Reshaping a nanobody against an FeS cluster biogenesis domain-containing protein

The target, an FeS cluster biogenesis domain-containing protein: MFLKISDEAQLKLTPYLESKAVLILDLDDGVGKYSRMGVCSLDTSFRLLILDQLQDTSDFDLTLDSDIGAVYIKDYSKRYLDEEMTLEVDQRLQVFKLKSPSGVLDGNVPLVDLRPNQTIE

The starting nanobody: DVQLVESGGGLVQAGGSLRLSCAASGFTFSEYIMYWGRQAPGKGREWVSGITPSGKSTAYAKSVKGRFTISRDNAKNTLYLQMNNLKPEDTALYYCARFDKGYPYDAYWGQGTQVTVSS

The predicted pose of the binder on its target:
């Protein structure tokens, strides 16, 4: 599996991908430490999560190769992913869009920064 | 050896303009996303503006949008930041950065050039 990331999408990520950040492509299935939903939730929407390398990433035990390096995923997510995918920016709405040769997998992939508040020193 | 050398900083009155330059060497400049960051005294680093390898797309922090313009000249291996309508809160050490791929994600930073805006 490979995630192509357009130049525009890479640019939109750069404010979040400094200071040893970890990038996750998350399909929120209602399970795990970073899930928003309660028991019995069936949220199949994708999110991009930003963590630092000191945070617990054990829920995301697989890596997806990309144009910018490793992107972490849950093993469960594989059945919703294709061999080749592209992360782009919707020019009108300025949101991330996840696509594959078979079509749009998710037309609005929010970016969620889960790192602790950065202190000013 | 990768080097990023910023220049063009200085002391300027509020409402004034400065143009920063960043001379890049030791890597294929045209293949990288480049950006400007700044650090005010006693504060953390702030991402200011970024530009795609081709220069076709740019992005700006909300605090500088409409006043600052990022550009690049790939033939000269140089990144620019045109800063107009400067405000005292723009006072900071300004540095250019190369976005580095990998895990964990990070950036290569220059040494910075000081911009001081007096009221």
């Amino acid at each position: 599996m490979f995630l192509k990331i357009s130049d525009e999408a890479q640019l939109k990520l750069t404010p979040y991908l400094e200071s040893k950040a970890v990038l996750i492509l998350d399909l929120d299935d209602g399970v795990g430490k970073y899930s928003r939903m309660g028991v019995c939730s069936l949220d199949t929407s994708f999110r991009l999560l930003i963590l630092d390398q000191l945070q617990d990433t054990s829920d995301f035990d697989l890596t997806l190769d990309s144009d910018i390096g490793a992107v972490y995923i849950k093993d469960y997510s594989k059945r919703y992913l294709d061999e080749e995918m592209t992360l782009e920016v919707d020019q009108r709405l300025q949101v991330f869009k996840l696509k594959s040769p078979s079509g749009v997998l998710d037309g609005n992939v929010p970016l969620v920064d889960l790192r602790p508040n950065q202190t000013i020193e | 050896d990768v080097q990023l050398v910023e220049s063009g900083g200085g002391l300027v009155q509020a409402g004034g303009s400065l143009r920063l330059s960043c001379a890049a060497s030791g890597f294929t400049f045209s293949e990288y996303i480049m950006y400007w960051g700044r650090q005010a005294p006693g504060k953390g680093r702030e991402w200011v503006s970024g530009i795609t390898p081709s220069g076709k797309s740019t992005a700006y922090a909300k605090s500088v949008k409409g006043r600052f313009t990022i550009s690049r000249d790939n033939a000269k291996n140089t990144l620019y930041l045109q800063m107009n309508n400067l405000k005292p809160e723009d006072t900071a050490l300004y540095y250019c950065a190369r976005f580095d791929k990998g895990y964990p994600y990070d950036a290569y930073w220059g040494q910075g050039t000081q911009v001081t805006v007096s009221s």

On the target, a helix presents Asp7, Glu8, Gln10, Leu11, Thr14 and Leu17, followed by Glu18 in a loop. Leu17, Leu23 and Ile68 form a hydrophobic patch beside a strand carrying Gly69 and Ala70. The nanobody meets the helix with its first two binding loops, CDR1 and CDR2, and covers the patch with CDR3.

All structures and effects on binding here are computed, and none is measured. Numbering is sequential along each chain rather than by an antibody scheme. Mutations are always in the nanobody, are made on the best design so far, and carry forward only where stated.

Problem 1. Does changing tyrosine 103 to arginine, proline 104 to arginine and aspartate 106 to threonine improve on the starting design?

Solution. No, predicted binding is on a par. CDR3 gives up packing against target Val22, Tyr72 and Gln53, plus a salt bridge to Lys20. New salt bridges may compensate, joining Arg103 to target Asp65 and nanobody Arg45 to target Glu18.

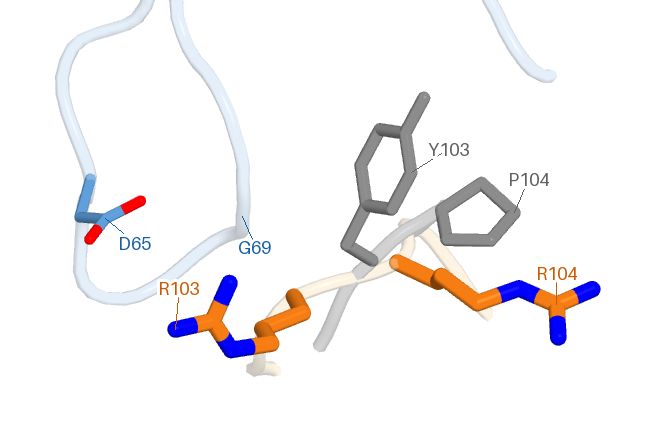
Tyrosine 103 and proline 104 to arginine near target Asp65 and Gly69, with old side chains gray, new ones orange and target residues blue. Each close-up shows one of several predicted models, with close polar atoms joined by dashes; the text counts only contacts that most of the models share.

Problem 2. Following glycine 50 to arginine, proline 53 to alanine and tyrosine 105 to isoleucine, how does the nanobody compare with the start?

Solution. It is predicted to bind far worse, with no reliable placement. Gly50 had only grazed target Leu11, so arginine might crowd the helix, but the three effects cannot be separated.

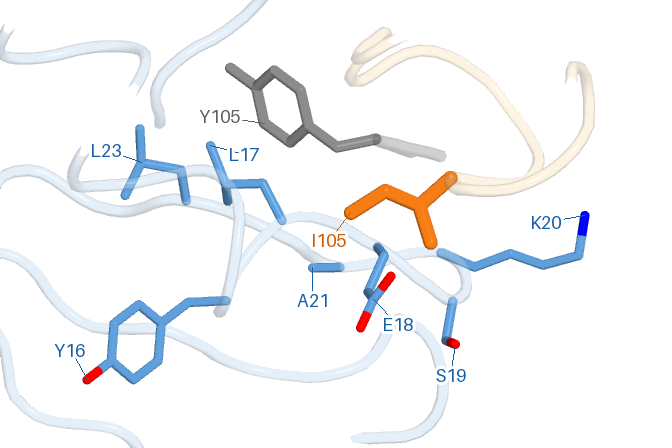
Tyrosine 105 to isoleucine, overlaid on the earlier pose near target Leu17 and Leu23.

Problem 3. With phenylalanine 99 to leucine, lysine 101 to arginine and tyrosine 105 to phenylalanine, is binding tighter or looser?

Solution. Neither; it is modelled as about equal. Leu99 loses target Ile68, while Arg101 preserves a hydrogen bond to the target's Asp67 backbone. Phe105 still covers the patch without tyrosine's bond to target Ala70, suggesting that the hydroxyl is dispensable.

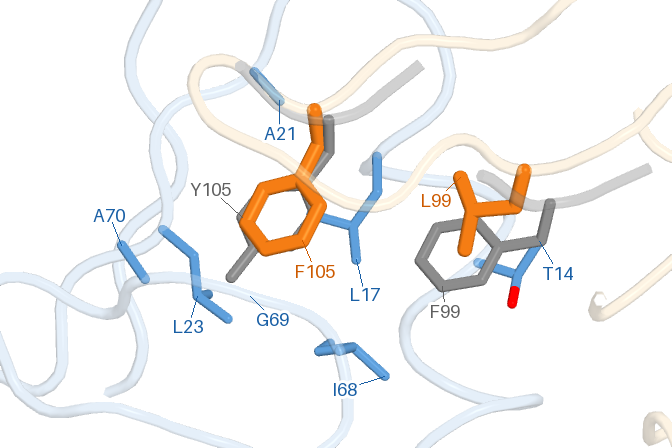
Tyrosine 105 to phenylalanine and phenylalanine 99 to leucine near target Leu17 and Ile68.

Problem 4. Does changing tyrosine 35 to glycine and lysine 101 to aspartate improve binding?

Solution. No, predicted binding declines sharply, and no dependable complex emerges. Glycine cannot supply Tyr35's hydrogen bond to target Glu18, and aspartate may be repelled by target Asp67. Either could be responsible.

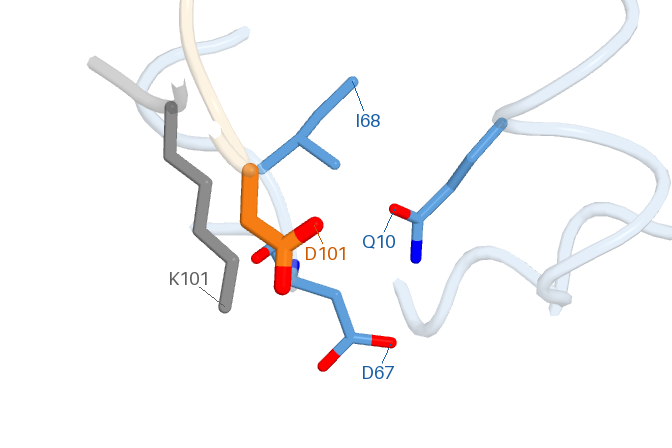
Lysine 101 to aspartate, overlaid on the earlier pose near target Asp67 and Ile68.

Problem 5. Following isoleucine 33 to valine and phenylalanine 99 to leucine, how does binding compare?

Solution. It is predicted to be better, and both mutations carry forward. In CDR1, Val33 keeps target Leu11 but releases Gln10 and Thr14. In CDR3, Leu99 keeps target Leu17 and Ile68 but also releases Thr14. Smaller hydrophobic side chains may seat the helix more comfortably, though the contacts alone do not explain the gain.

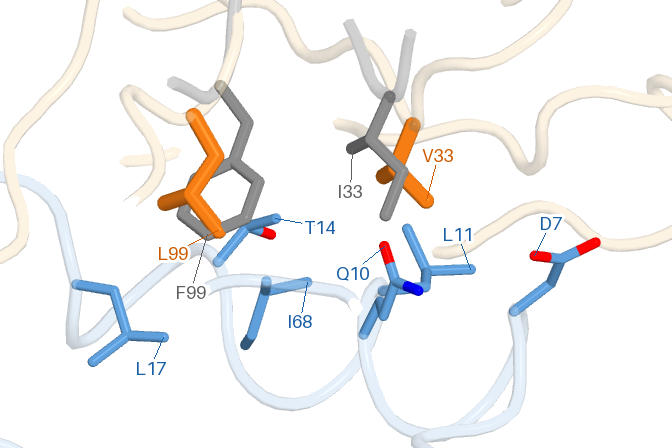
Isoleucine 33 to valine and phenylalanine 99 to leucine near target Leu11, Thr14 and Leu17.

Problem 6. With lysine 56 to tyrosine, glycine 102 to phenylalanine and aspartate 106 to glutamate, is binding tighter or looser than in the best design so far?

Solution. Looser, the prediction says. Glu106 preserves the salt bridge to target Lys20, and Tyr56 hardly reaches target Glu8. Phe102 loses the backbone hydrogen bond to target Ile68, perhaps because the loop needs glycine's flexibility.

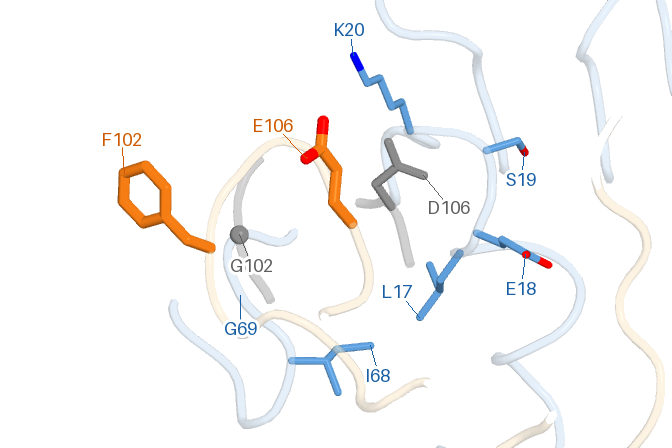
Aspartate 106 to glutamate and glycine 102 to phenylalanine near target Lys20 and Ile68.

Problem 7. Does changing tyrosine 103 to histidine and tyrosine 105 to phenylalanine improve binding?

Solution. No, computed binding is level. His103 trades target Val22 and Tyr72 for Ala70. Phe105 retains tyrosine's packing, so the hydroxyl again appears to add little.

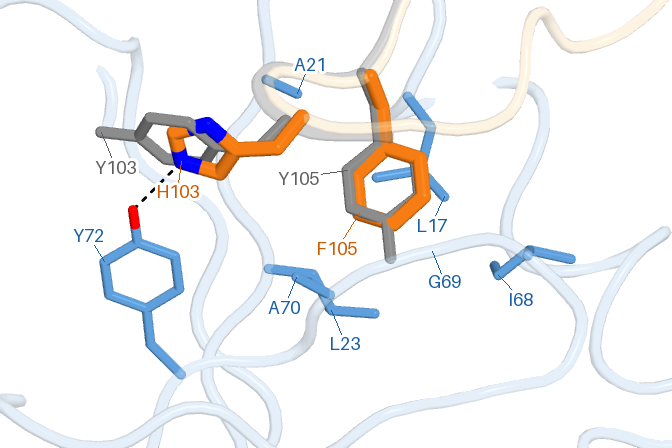
Tyrosine 105 to phenylalanine and tyrosine 103 to histidine near target Leu23, Ala70 and Tyr72.

Problem 8. Following threonine 52 to isoleucine, tyrosine 103 to lysine and tyrosine 105 to isoleucine, how does the nanobody fare?

Solution. It is predicted to bind better, and all three carry forward. In CDR2, Ile52 adds target Glu8 to its contacts with Asp7 and Leu11. Lys103 lies against target Ala70 and Tyr72, and Ile105 still covers the patch. Several hydrogen bonds disappear, so a better nonpolar fit may outweigh them. Evidently Ile105, also present in trial 2, can be accommodated.

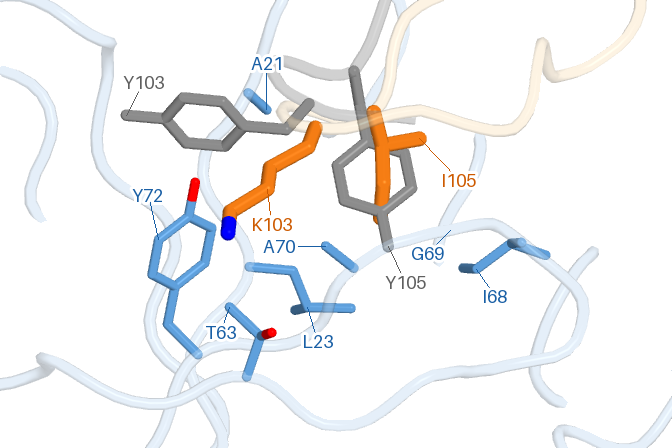
Tyrosine 105 to isoleucine and tyrosine 103 to lysine near target Leu23, Ile68 and Tyr72.

Problem 9. With proline 53 to aspartate, serine 57 to leucine and lysine 101 to asparagine, is binding tighter or looser?

Solution. Much looser in the prediction, which settles on no trustworthy arrangement. Pro53 had rested against target Asp7, where another acid may be repelled. Asn101 also removes a positive charge beside target Asp67.

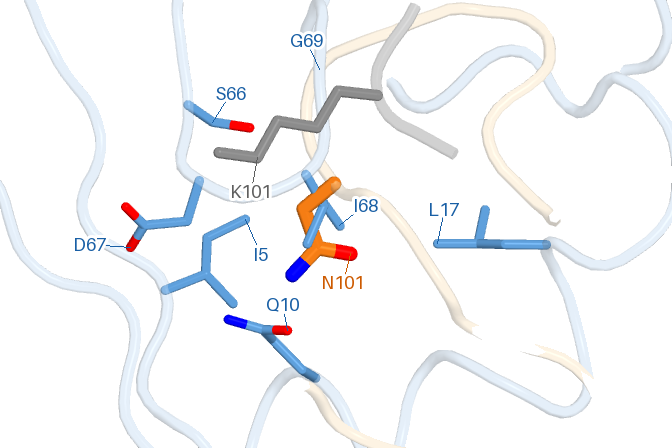
Lysine 101 to asparagine, overlaid on the earlier pose near target Asp67 and Ile68.

Problem 10. Does changing serine 57 to threonine, aspartate 100 to asparagine and proline 104 to valine improve binding?

Solution. Yes, predicted binding improves, and all three carry forward. Thr57, with its extra methyl group, now rests against target Glu8. Asn100 only brushes target Ile68, but removing a negative charge may suit this acidic site. Val104 gives up proline's contacts with target Lys20, Val22 and Gln53. No single mutation can take the credit.

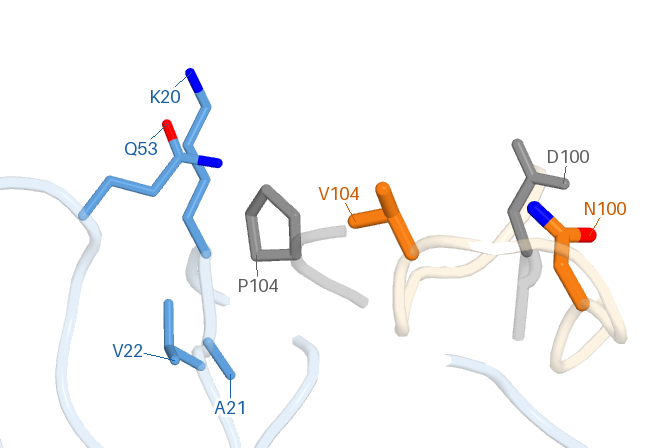
Proline 104 to valine and aspartate 100 to asparagine, with target Lys20, Val22 and Gln53.

Problem 11. Following tyrosine 35 to lysine, glycine 50 to aspartate and lysine 103 to isoleucine, how does binding compare with the best design so far?

Solution. It is predicted to be far worse. Lys35 forms a salt bridge with target Glu18, Asp50 hydrogen-bonds to target Thr14, and Ile103 touches target Ala70. However, the nanobody shifts, and its Val33 leaves target Gln10 and Leu11. The new bonds may not repay the cost of burying charges.

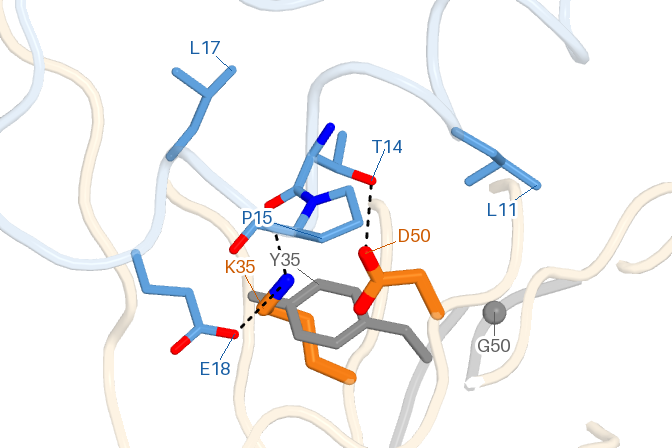
Tyrosine 35 to lysine and glycine 50 to aspartate near target Thr14 and Glu18.

Problem 12. With isoleucine 52 to threonine, lysine 103 to tyrosine and isoleucine 105 to phenylalanine, is binding tighter or looser?

Solution. Neither; expected binding is similar. Thr52 loses target Glu8, while Tyr103 keeps the backbone bond to target Ala70. Phe105 trades target Leu23 and Gly69 for Leu13 and Ala21, suggesting that the patch accepts different hydrophobic shapes.

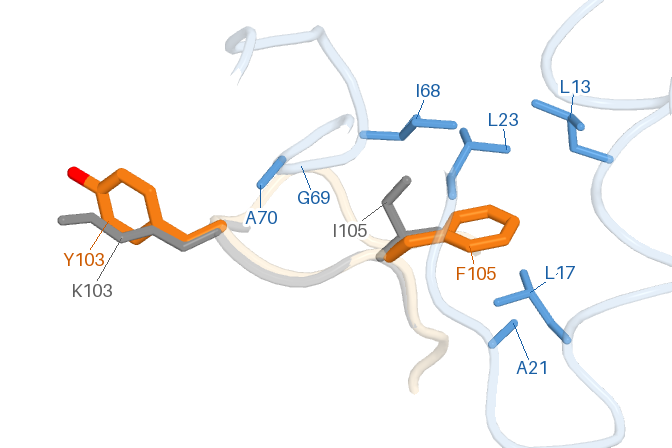
Isoleucine 105 to phenylalanine and lysine 103 to tyrosine near target Leu13, Leu17 and Ala70.

Problem 13. Does changing valine 33 to isoleucine, asparagine 100 to phenylalanine and glycine 102 to alanine improve binding?

Solution. No, modelled binding falls steeply. Ile33 adds target Asp7, Phe100 finds no stable partner, and the backbone bond at 102 moves from target Gly69 to Ala70. Nanobody Arg45 and Trp47 lose target Glu18, so the added bulk may disturb the wider fit.

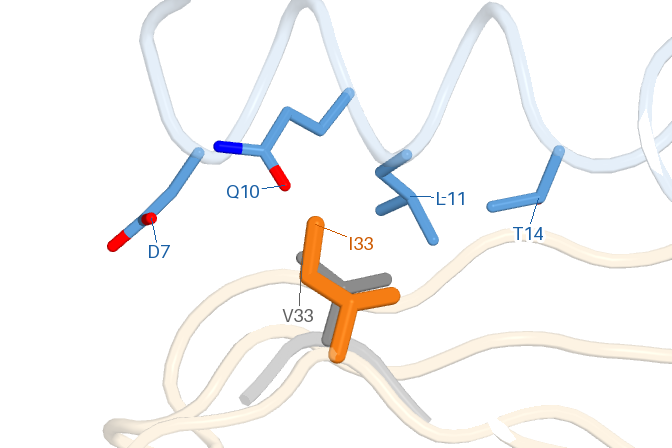
Valine 33 to isoleucine near target Asp7, Gln10 and Leu11.

Problem 14. Following lysine 103 to arginine and isoleucine 105 to arginine, how does the nanobody fare?

Solution. It is predicted to bind worse. Arg103 loses the backbone bond to target Ala70. Arg105 gains hydrogen bonds but stops packing against target Leu23, Ile68 and Gly69, probably a poor trade on a hydrophobic surface.

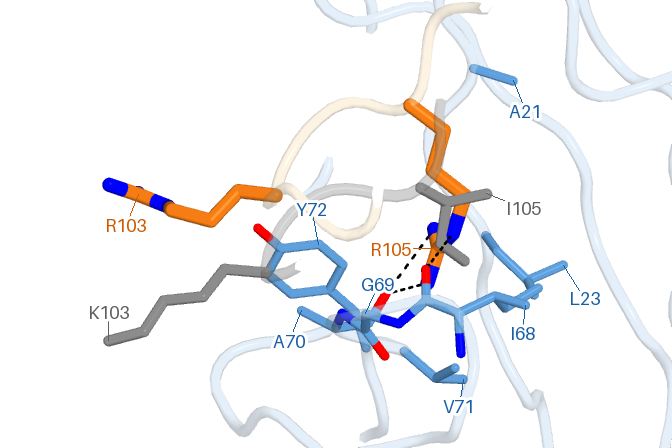
Isoleucine 105 and lysine 103 to arginine near target Leu23, Ile68 and Ala70.

Problem 15. With lysine 103 to arginine, isoleucine 105 to methionine and aspartate 106 to serine, is binding tighter or looser?

Solution. Looser, as computed. Arg103 again lacks the bond to target Ala70, and flexible Met105 gains target Ala21 but misses Leu23 and Gly69. Either loss could matter. Position 106 has no lasting contact before or after.

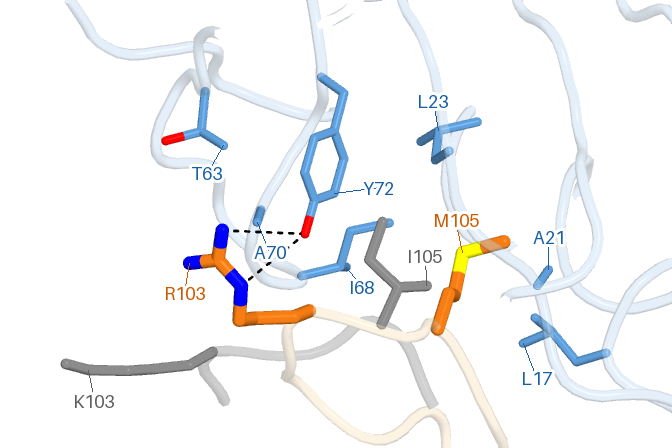
Isoleucine 105 to methionine and lysine 103 to arginine near target Leu17, Leu23 and Ala70.

Problem 16. Does changing valine 33 to proline, tyrosine 35 to valine and isoleucine 105 to valine improve binding?

Solution. No, predicted binding drops greatly, leaving the placement uncertain. The smaller valines may leave gaps over target Thr14 and the patch, while proline may distort CDR1.

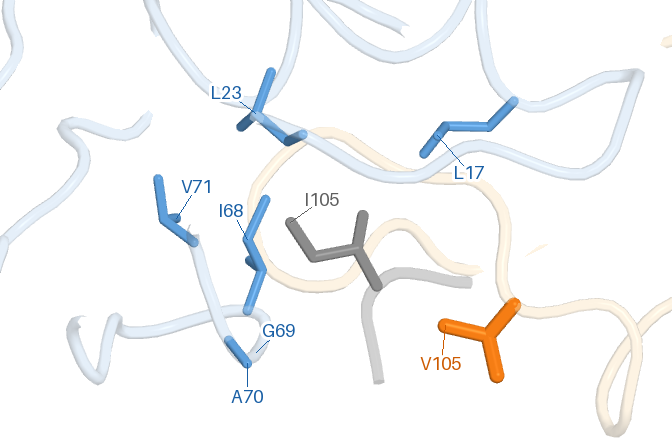
Isoleucine 105 to valine, overlaid on the earlier pose near target Leu17, Leu23 and Ile68.

Problem 17. Following threonine 57 to lysine, leucine 99 to methionine and glycine 102 to asparagine, how does binding compare?

Solution. It is modelled as far worse. Met99 loses target Thr14 and nanobody Ile52 loses target Glu8, yet Lys57 gains a hydrogen bond to target Gln91 and Asn102 keeps its backbone bond. These modest changes do not explain so large a drop.

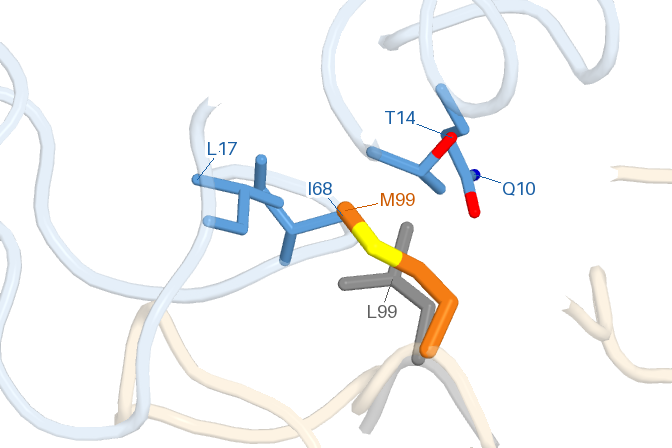
Leucine 99 to methionine near target Gln10, Thr14, Leu17 and Ile68.

Problem 18. With proline 53 to glutamate, threonine 57 to asparagine and leucine 99 to lysine, is binding tighter or looser?

Solution. Far looser by prediction, with no convincing complex. Lys99 would put a charge against target Leu17 and Ile68, and Glu53 an acid beside target Asp7. Both are plausible costs.

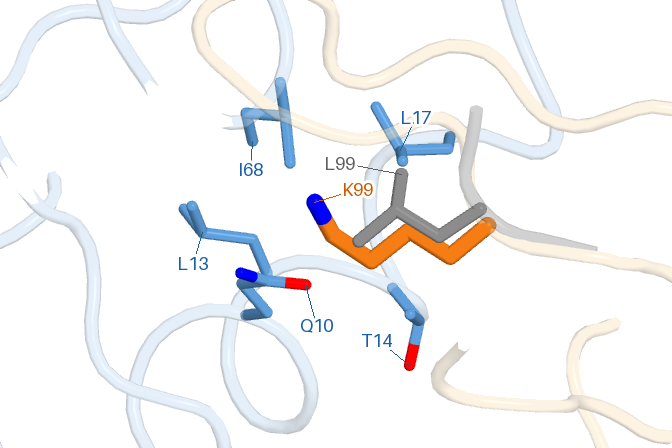
Leucine 99 to lysine, overlaid on the earlier pose near target Leu17 and Ile68.

Problem 19. Does changing isoleucine 52 to phenylalanine, threonine 58 to valine and leucine 99 to phenylalanine improve binding?

Solution. No, predicted binding declines severely, and the nanobody cannot be placed reliably. Thr58 had only skimmed target Leu11, and the starting design accommodates Phe99, so crowding of the helix by Phe52 is a reasonable but unproven suspect.

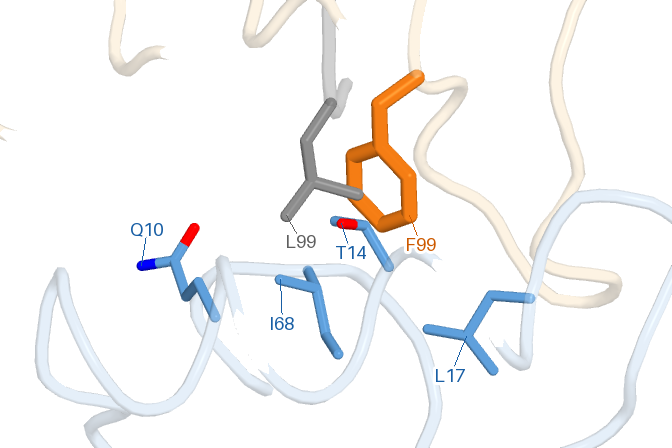
Leucine 99 to phenylalanine, overlaid on the earlier pose near target Thr14, Leu17 and Ile68.

The best design overall combines the mutations of trials 5, 8 and 10. It is predicted to bind far better than the start, with a confidently modelled interface.

Its sequence: DVQLVESGGGLVQAGGSLRLSCAASGFTFSEYVMYWGRQAPGKGREWVSGIIPSGKTTAYAKSVKGRFTISRDNAKNTLYLQMNNLKPEDTALYYCARLNKGKVIDAYWGQGTQVTVSS

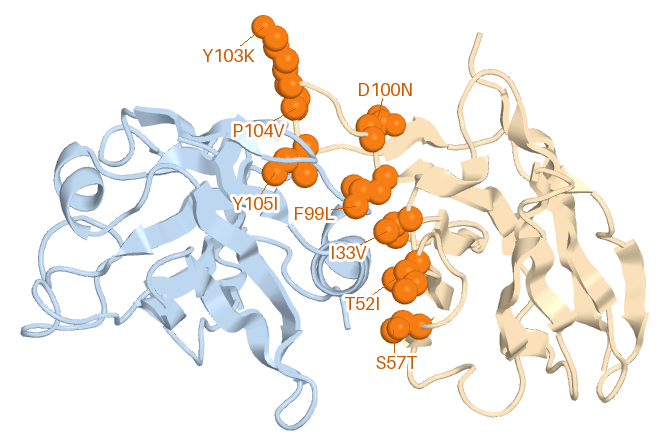
The final complex, with the target pale blue, the nanobody pale orange and side chains that differ from the start as orange spheres.

Because every trial combines mutations, lessons about single positions are inferences. Along the target helix, the predictions favor compact, uncharged nanobody side chains: Val33, Ile52 and Ala59 around target Leu11, Pro53 on target Asp7 and Thr57 on target Glu8. The nanobody's aromatic Tyr35 and Trp47 cover target Thr14, while its Arg45 and Tyr95 meet target Glu18.

Over the hydrophobic patch, they favor leucine at nanobody position 99 and isoleucine at 105, where phenylalanine also appears acceptable. Nanobody Gly102 and Lys103 pair through their backbones with target Gly69 and Ala70, and position 103 tolerates several side chains.

The predictions disfavor designs that put charges at nanobody positions 35, 50, 99 or 105, place acids near target Asp7 or Asp67, or replace nanobody Tyr35, Pro53 or Gly102. Overall, they favor well-fitted nonpolar packing over extra hydrogen bonds and salt bridges gained at its expense.